A tyrosine on a strand of the target, a bacterial DUF3168 domain-containing protein, lies beneath the leucines of a nanobody's CDR2 loop. Other aromatic and aliphatic residues extend the site, and its loops carry several glutamates.

Target sequence: MIDVTLNIANQLAEIVPDAIIYREQQEQSFEEPSFYIYEIQSNSKDELMDYQMRSHLYCVVWFPDSSLDDPGVKEQCENMRQKLLDEFSFIDGLQVKVLNKEAKINENTLNLTFKIRYRVTKPQENNQLKELQTNGGLKNG

Starting sequence of the 115-residue nanobody (VHH) binder: QLQLVESGGGLVQAGGSMRLSCAASRNIDLYLMGWHRQAPGKQRELVAKILGGLIFYADSVKGRFTISRDNTKNTVYLQMNSLKVEDTAVYYCAASSPLEDTTYWGQGTQVTVSS

Computed backbone of the complex, before any changes:
Amino acid sequence: MIDVTLNIANQLAEIVPDAIIYREQQEQSFEEPSFYIYEIQSNSKDELMDYQMRSHLYCVVWFPDSSLDDPGVKEQCENMRQKLLDEFSFIDGLQVKVLNKEAKINENTLNLTFKIRYRVTKPQENNQLKELQTNGGLKNG
Amino acid sequence: QLQLVESGGGLVQAGGSMRLSCAASRNIDLYLMGWHRQAPGKQRELVAKILGGLIFYADSVKGRFTISRDNTKNTVYLQMNSLKVEDTAVYYCAASSPLEDTTYWGQGTQVTVSS
């Protein structure tokens, strides 16, 4: 199973070394500055042959360090927005482009939404047939 | 359109407790939900916010206030303990989403802490 969120987190960590990155899962307090990654929606579409196209709409939230005055939270968010628009363009672990990036700053927090798409192969009957054919008792049959 | 309705405010003695509720008109799973407050003559300030499992508190309320949410009831709560006179304010519930350009606000509920 592909862990899309982990691959996004790894890519962010390459762009922002030492980043603190949270994902959904646990009620907990969090540190600033930090990222929070969550999925807004996903879907799958069957394609020809054995393929299935998967699409994910994600949000990456960045919380600035609200204890700092230089730069303040607004400038921090503007700087991070530019950095992500410039550098967050490809996810190495998935080998896919980051599509439809939109960055919004609201409530002194940066929100980046984006889409990724990738193709997977579905389990197939011919894999099962190959196993049967290669088993010792069935090879001569 | 998302509607937010706060309840639970009122008059309380210092050292007391109070629980605020914010009922949303629809599902809030993907919203950043928060409580803000505005004392007379002051700017509105963040008190607490919750997104998914992540919770943030302003320093002035850490250890005394607890935010929580019940997504099956579309409701966010603020449990306020060890109340101080400086906690006196109108408390507002807020919701924002990365897919929308606006923040939704409730009407506010007055909390008054008397010494």

All structures and binding effects described here are computed, not measured. Numbering is sequential along each chain and follows no antibody scheme.

In the starting design, CDR2 covers target Tyr36 and nearby aromatic residues and forms backbone hydrogen bonds with target Gln28. CDR1 rests on target Tyr38 and Ile40, while CDR3 reaches from Ile40 to target Lys104 and Asn106. Each variant is built on and compared with the baseline, the best design up to that point.

The binder is first changed in CDR1 by replacement of leucine 30 to tyrosine, where the leucine lies against target Tyr38 and Ile40. What follows for predicted binding is no net effect, and the baseline stands. The new ring meets the same residues, while binder Ile55 loses its backbone hydrogen bond to target Gln28. The extra bulk seems to find little additional surface.

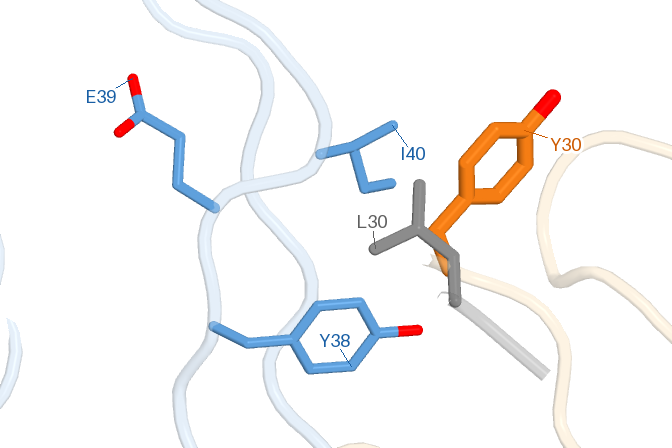
Binder leucine 30 to tyrosine, with the old side chain in gray, the new one in orange, and target Tyr38, Glu39 and Ile40 in blue. In every panel, a dashed line is a polar contact in that particular model; the discussion ignores those that don't recur across predictions.

Glycine 53 to aspartate alters a CDR2 residue whose backbone hydrogen-bonds to that of target Gln28. The variant shows a loss of predicted affinity and is set aside. It yields no reliable pose, so its contacts are uncertain. Glycine allows backbone angles that other residues adopt poorly, and the loop may need that freedom here.

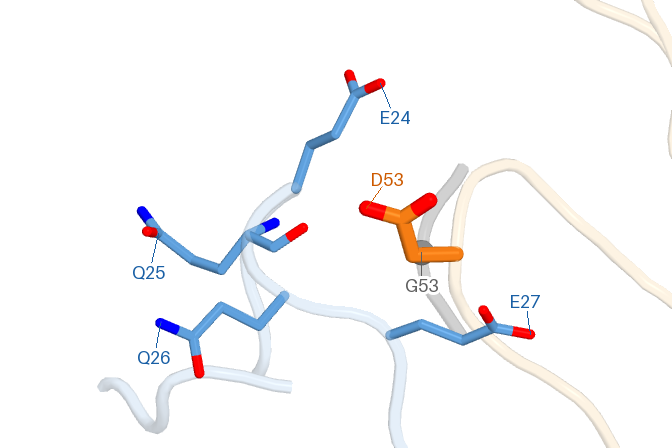
Binder glycine 53 to aspartate, beside target Glu24, Gln25, Gln26 and Glu27.

In CDR3, threonine 103 to lysine replaces a residue that hydrogen-bonds to target Asn106. Following this replacement, the binder is predicted to bind less tightly, so threonine stays. The complex cannot be modelled with confidence, which leaves the cause open, although a long, flexible side chain may substitute poorly for a short hydrogen-bonding one.

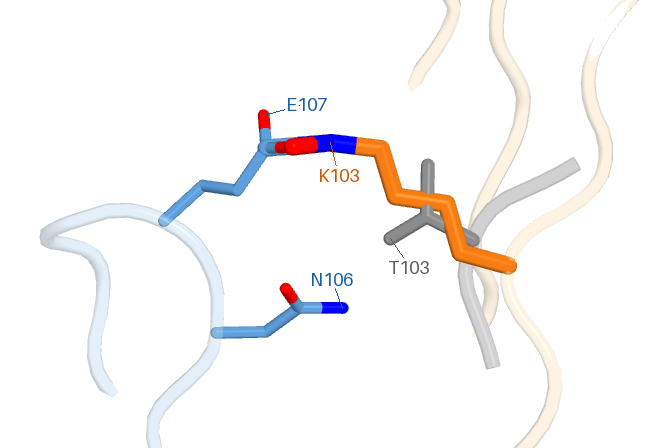
Binder threonine 103 to lysine, with target Asn106 and Glu107.

Isoleucine 55 to threonine falls in CDR2, where the isoleucine pairs through its backbone with target Gln28. Binding is expected to be stronger than the baseline's, and the variant becomes the new baseline. Binder Thr55 keeps that pairing and extends it to the backbone of target Phe30. Because these are main-chain hydrogen bonds, the side chain probably acts indirectly, letting the chains align more closely.

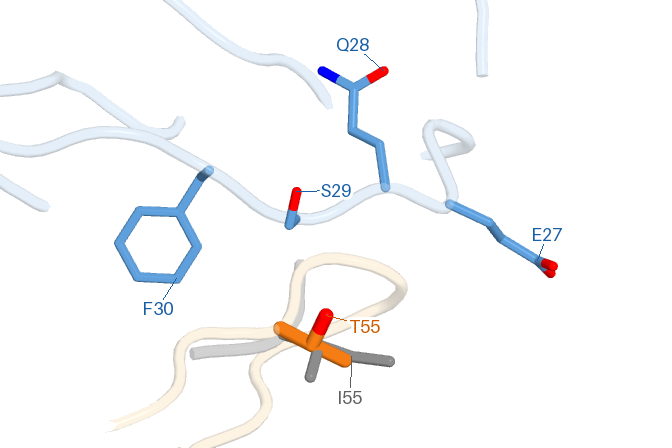
Binder isoleucine 55 to threonine, alongside target Glu27, Gln28, Ser29 and Phe30.

Glycine 52 to alanine adds a methyl group at a CDR2 position that only grazes target Tyr36. The variant is predicted to be affinity-lowering and is dropped. Its placement on the target is too uncertain for contacts to explain the result. The methyl group may disturb the loop without offering a useful interaction in return.

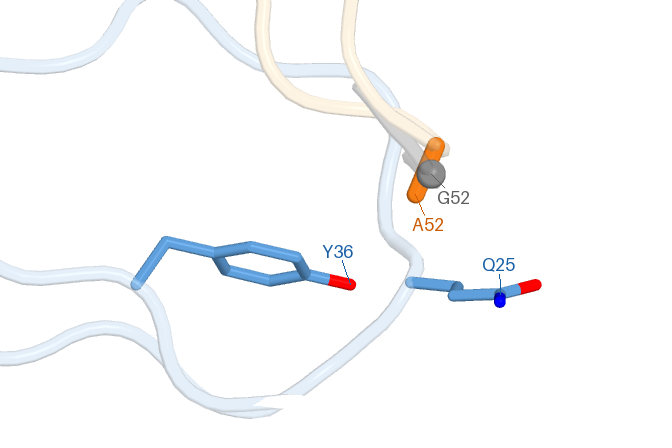
Binder glycine 52 to alanine, near target Gln25 and Tyr36.

Threonine 103 to glutamate changes a CDR3 residue that, in the current baseline, hydrogen-bonds to target Asn106 and Glu107 and leans on the latter. The calculations indicate that the replacement is neutral toward complex formation, and it is not adopted. The glutamate lies against both residues and hydrogen-bonds to the backbone of Glu107. Elsewhere, binder Leu32 gains contact with target Thr109 and binder Leu30 leaves target Ile40, so the changes may roughly cancel.

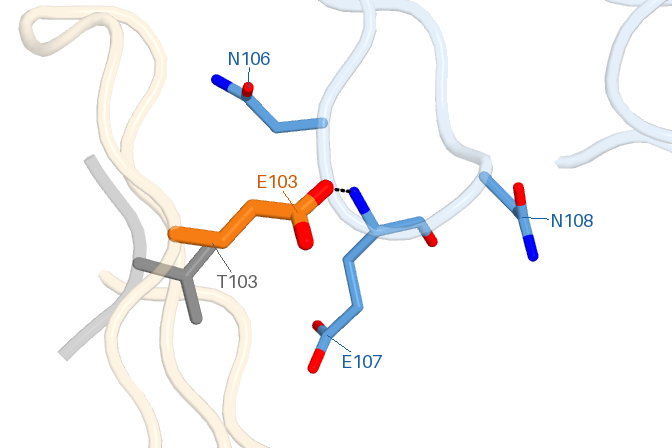
Binder threonine 103 to glutamate, with target Asn106, Glu107 and Asn108.

The binder is next changed by leucine 99 to phenylalanine, at a CDR3 position resting on target Ile40. Enhanced binding is predicted, and the replacement is carried forward. The ring keeps the Ile40 contact, and binder Thr102 gains a backbone hydrogen bond to target Asn106. A larger nonpolar group plausibly fits this hydrophobic surface better and helps seat the rest of the loop.

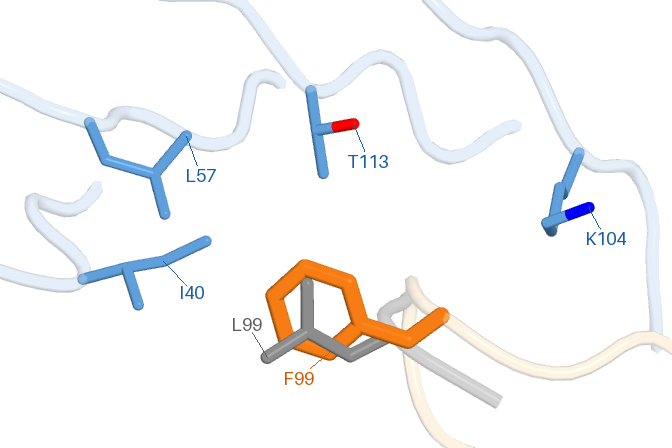
Binder leucine 99 to phenylalanine, among target Ile40, Leu57, Lys104 and Thr113.

Glycine 52 to lysine puts a long, positive side chain where CDR2 has only slight contact with target Tyr36. The result is a gain in predicted affinity, making this variant the baseline. The lysine lies along target Glu24, Tyr36 and Tyr38 and forms a salt bridge with Glu24, although binder Pro98 loses contact with target Cys59. Reach and charge probably repay any cost of giving up glycine, as alanine's methyl group cannot.

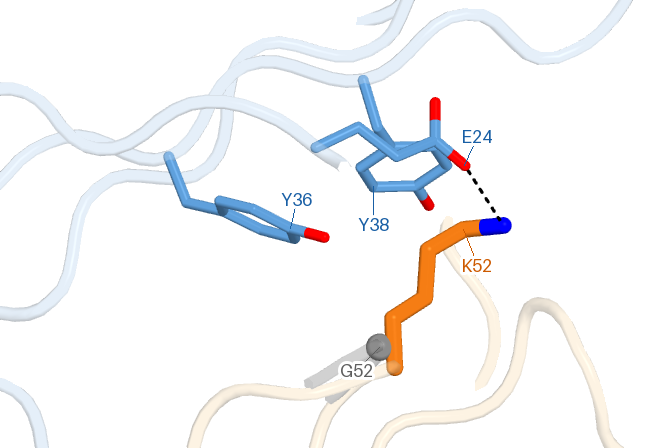
Binder glycine 52 to lysine, with target Glu24, Tyr36 and Tyr38.

Serine 96 to arginine enlarges a CDR3 residue that sits against target Asn106. The resulting binder is predicted to bind far less tightly and is discarded. Arginine contacts target Asn106 and forms a salt bridge with target Glu107, while binder Leu30 and Phe99 pick up target Ile40 and Leu57, respectively. However, binder Thr103 loses both its hydrogen bond and its packing with Glu107. The new ion pair may come at the expense of a better existing arrangement.

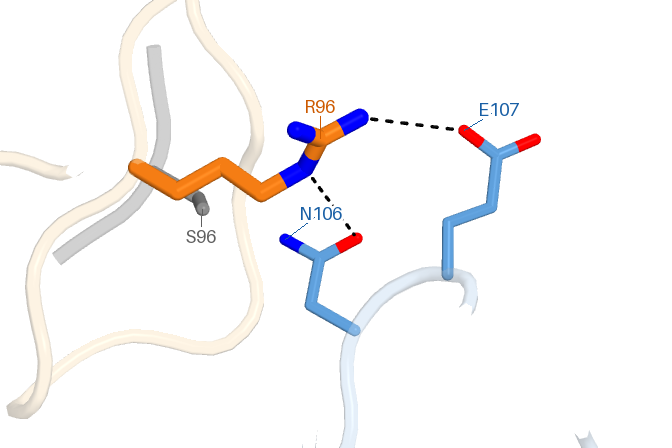
Binder serine 96 to arginine, beside target Asn106 and Glu107.

Lysine 52 to tyrosine replaces the CDR2 residue that pairs with target Glu24 and lies on target Tyr36 and Tyr38. Binding is expected to be much weaker than the baseline's, so lysine is retained. The ring touches both tyrosines and target Gln25, and binder Pro98 regains target Cys59, but the interaction with Glu24 is gone. This suggests that charge pairing supplies much of the lysine's value.

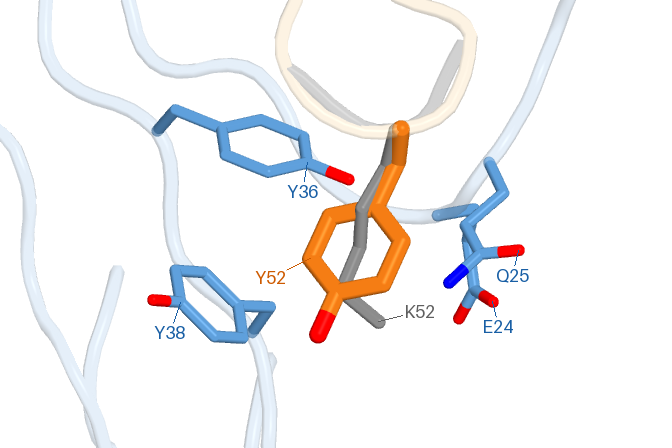
Binder lysine 52 to tyrosine, with target Glu24, Gln25, Tyr36 and Tyr38.

Phenylalanine 56 to lysine exchanges a CDR2 ring that rests against target Phe30 and Glu32. The variant is computed to be affinity-preserving, and the baseline is unchanged. Lysine touches the same residues, presumably through the hydrocarbon part of its side chain, so an aromatic ring appears dispensable here.

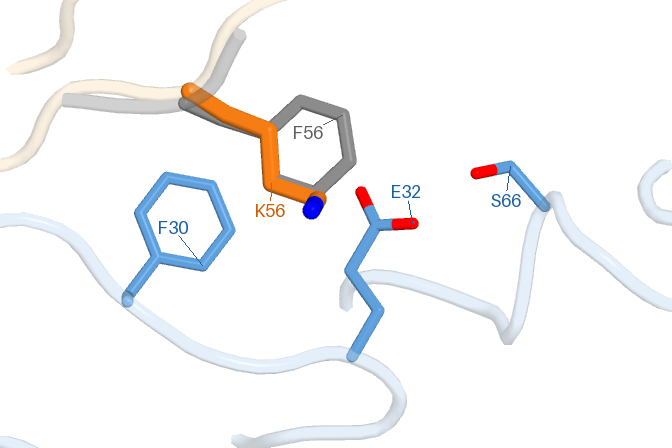
Binder phenylalanine 56 to lysine, near target Phe30, Glu32 and Ser66.

Threonine 55 to phenylalanine alters the CDR2 residue whose backbone pairs with target Gln28 and Phe30. By calculation, the replacement neither favors nor disfavors the complex, and threonine stays. The backbone hydrogen bonds persist, and the ring adds contact with target Glu27, Gln28 and Ser29. Covering such polar residues with a nonpolar group probably earns little.

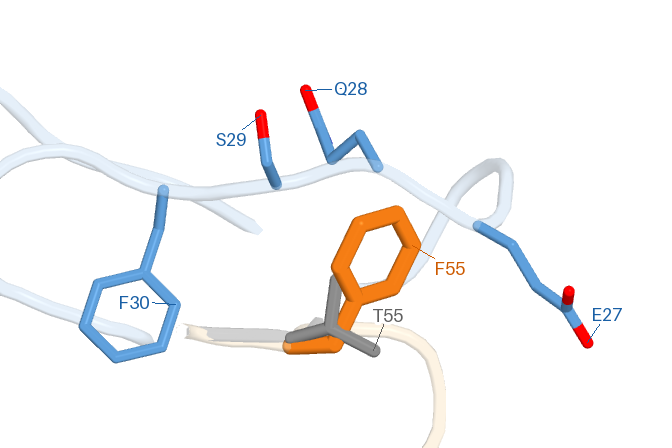
Binder threonine 55 to phenylalanine, alongside target Glu27, Gln28, Ser29 and Phe30.

In CDR3, phenylalanine 99 to tyrosine adds a hydroxyl to the ring that now lies on target Ile40 and Thr113. Impaired binding is predicted, and phenylalanine is kept. The tyrosine only brushes target Ile40, Leu57, Lys104 and Thr113. A hydroxyl is costly to bury without a hydrogen-bond partner, which may keep the ring from settling.

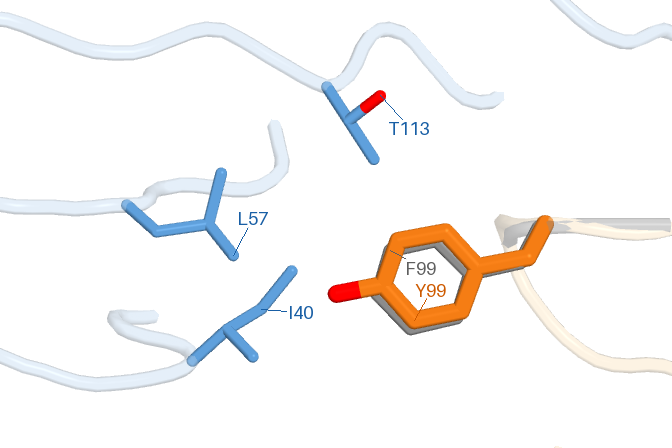
Binder phenylalanine 99 to tyrosine, with target Ile40, Leu57 and Thr113.

Threonine 103 to histidine places a polar ring at the CDR3 position that hydrogen-bonds to target Asn106 and Glu107. Predicted affinity falls, and the variant is set aside. Histidine hydrogen-bonds to and lies against both residues, so the contacts do not account for the loss.

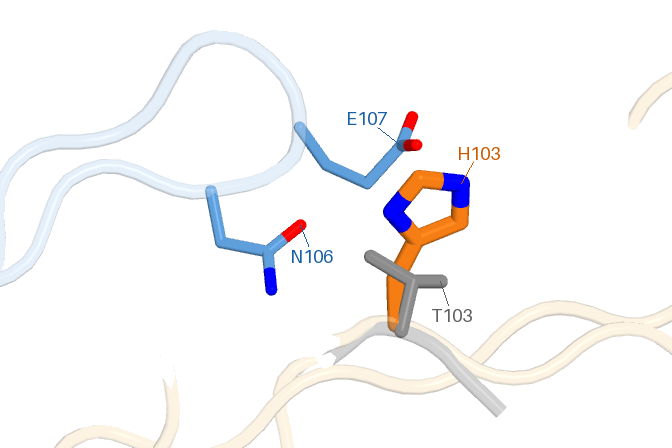
Binder threonine 103 to histidine, beside target Asn106 and Glu107.

Serine 97 to threonine adds a methyl group to a CDR3 residue in marginal contact with target Asn111. After this replacement, the binder is predicted to hold the target far less tightly, and serine remains. Threonine merely skims target Asn106, while binder Pro98 gains contact with target Cys59 and Thr113. These contacts leave the large loss unexplained, though branching close to the backbone could strain the loop.

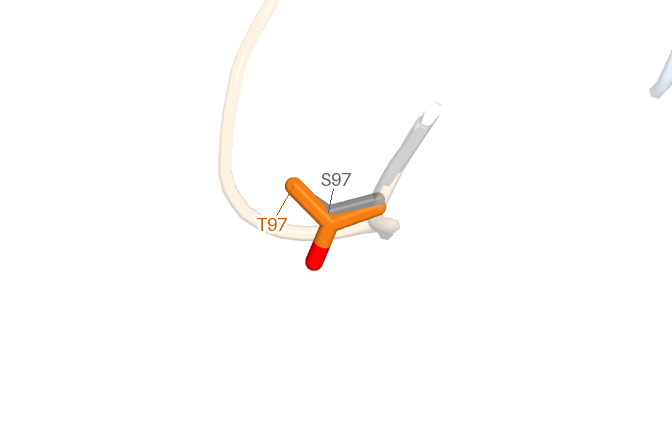
Binder serine 97 to threonine, with no target residue near enough to be drawn.

Serine 96 to phenylalanine introduces a bulky ring where CDR3 meets target Asn106. Expected binding is far weaker than that of the baseline, which stands. The ring contacts target Asn106 and Asn111, and binder Pro98 and Phe99 gain target Thr113 and Leu57, respectively. Against this, binder Thr102 loses its backbone hydrogen bond to Asn106, and binder Leu32 leaves target Thr109. As with arginine, bulk here seems to disrupt neighboring interactions.

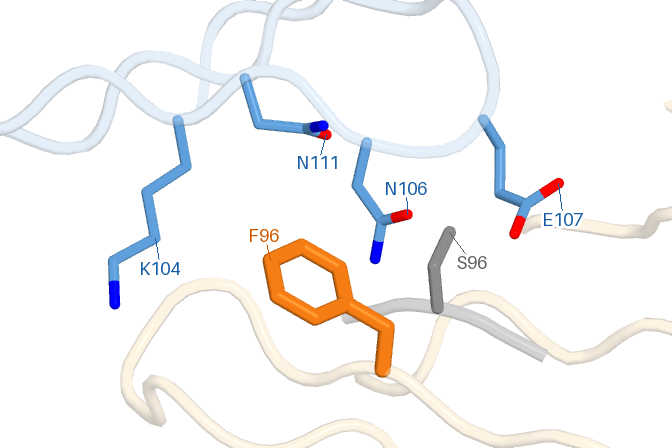
Binder serine 96 to phenylalanine, among target Lys104, Asn106, Glu107 and Asn111.

Glycine 53 to serine gives a small polar side chain to the CDR2 residue paired with the backbone of target Gln28. The variant is modelled as affinity-lowering and is not kept. Serine hydrogen-bonds to the backbone of target Gln25 instead, and binder Lys49 gains contact with target Phe63. Together with the aspartate result, this suggests that the pairing with Gln28 at this position depends on glycine.

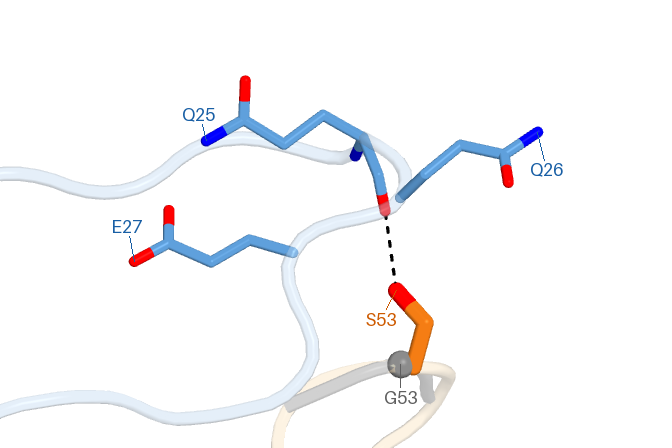
Binder glycine 53 to serine, near target Gln25, Gln26 and Glu27.

The best design combines isoleucine 55 to threonine, leucine 99 to phenylalanine and glycine 52 to lysine. It is predicted to bind far better than the starting design, and its interface is modelled with confidence.

Final sequence: QLQLVESGGGLVQAGGSMRLSCAASRNIDLYLMGWHRQAPGKQRELVAKILKGLTFYADSVKGRFTISRDNTKNTVYLQMNSLKVEDTAVYYCAASSPFEDTTYWGQGTQVTVSS

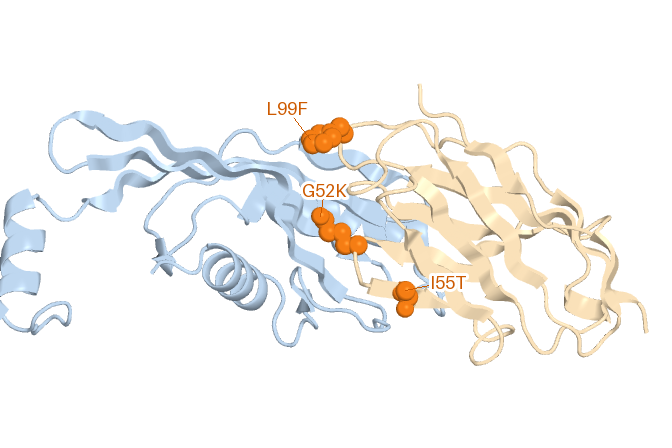
The whole final complex, with the target in pale blue, the binder in pale orange and the side chains that differ from the start as orange spheres.

Against this target, the predictions favor a CDR2 that combines hydrophobic cover, backbone pairing and a well-placed positive charge. Binder Leu51 and Leu54 cover the surface around target Tyr36, and lysine at binder position 52 reaches target Glu24. Glycine is preferred at position 53, while threonine or phenylalanine at 55 supports pairing with target Gln28 and Phe30. Binder position 56 accepts phenylalanine or lysine, and position 30 in CDR1 accepts leucine or tyrosine. Salt bridges also join binder Lys49 to target Glu32 and binder Asp101 to target Lys104, although no variant tests these or the CDR2 leucines.

In CDR3, the predictions favor a nonpolar ring at position 99 against target Ile40 and Thr113, serines at 96 and 97, and threonine or glutamate at 103 beside target Asn106 and Glu107. They disfavor alanine at binder position 52, aspartate or serine at 53, tyrosine at 99, and lysine or histidine at 103. The largest predicted penalties come from exchanging binder Lys52 for tyrosine and from enlarging binder Ser96 or Ser97, even where new contacts form.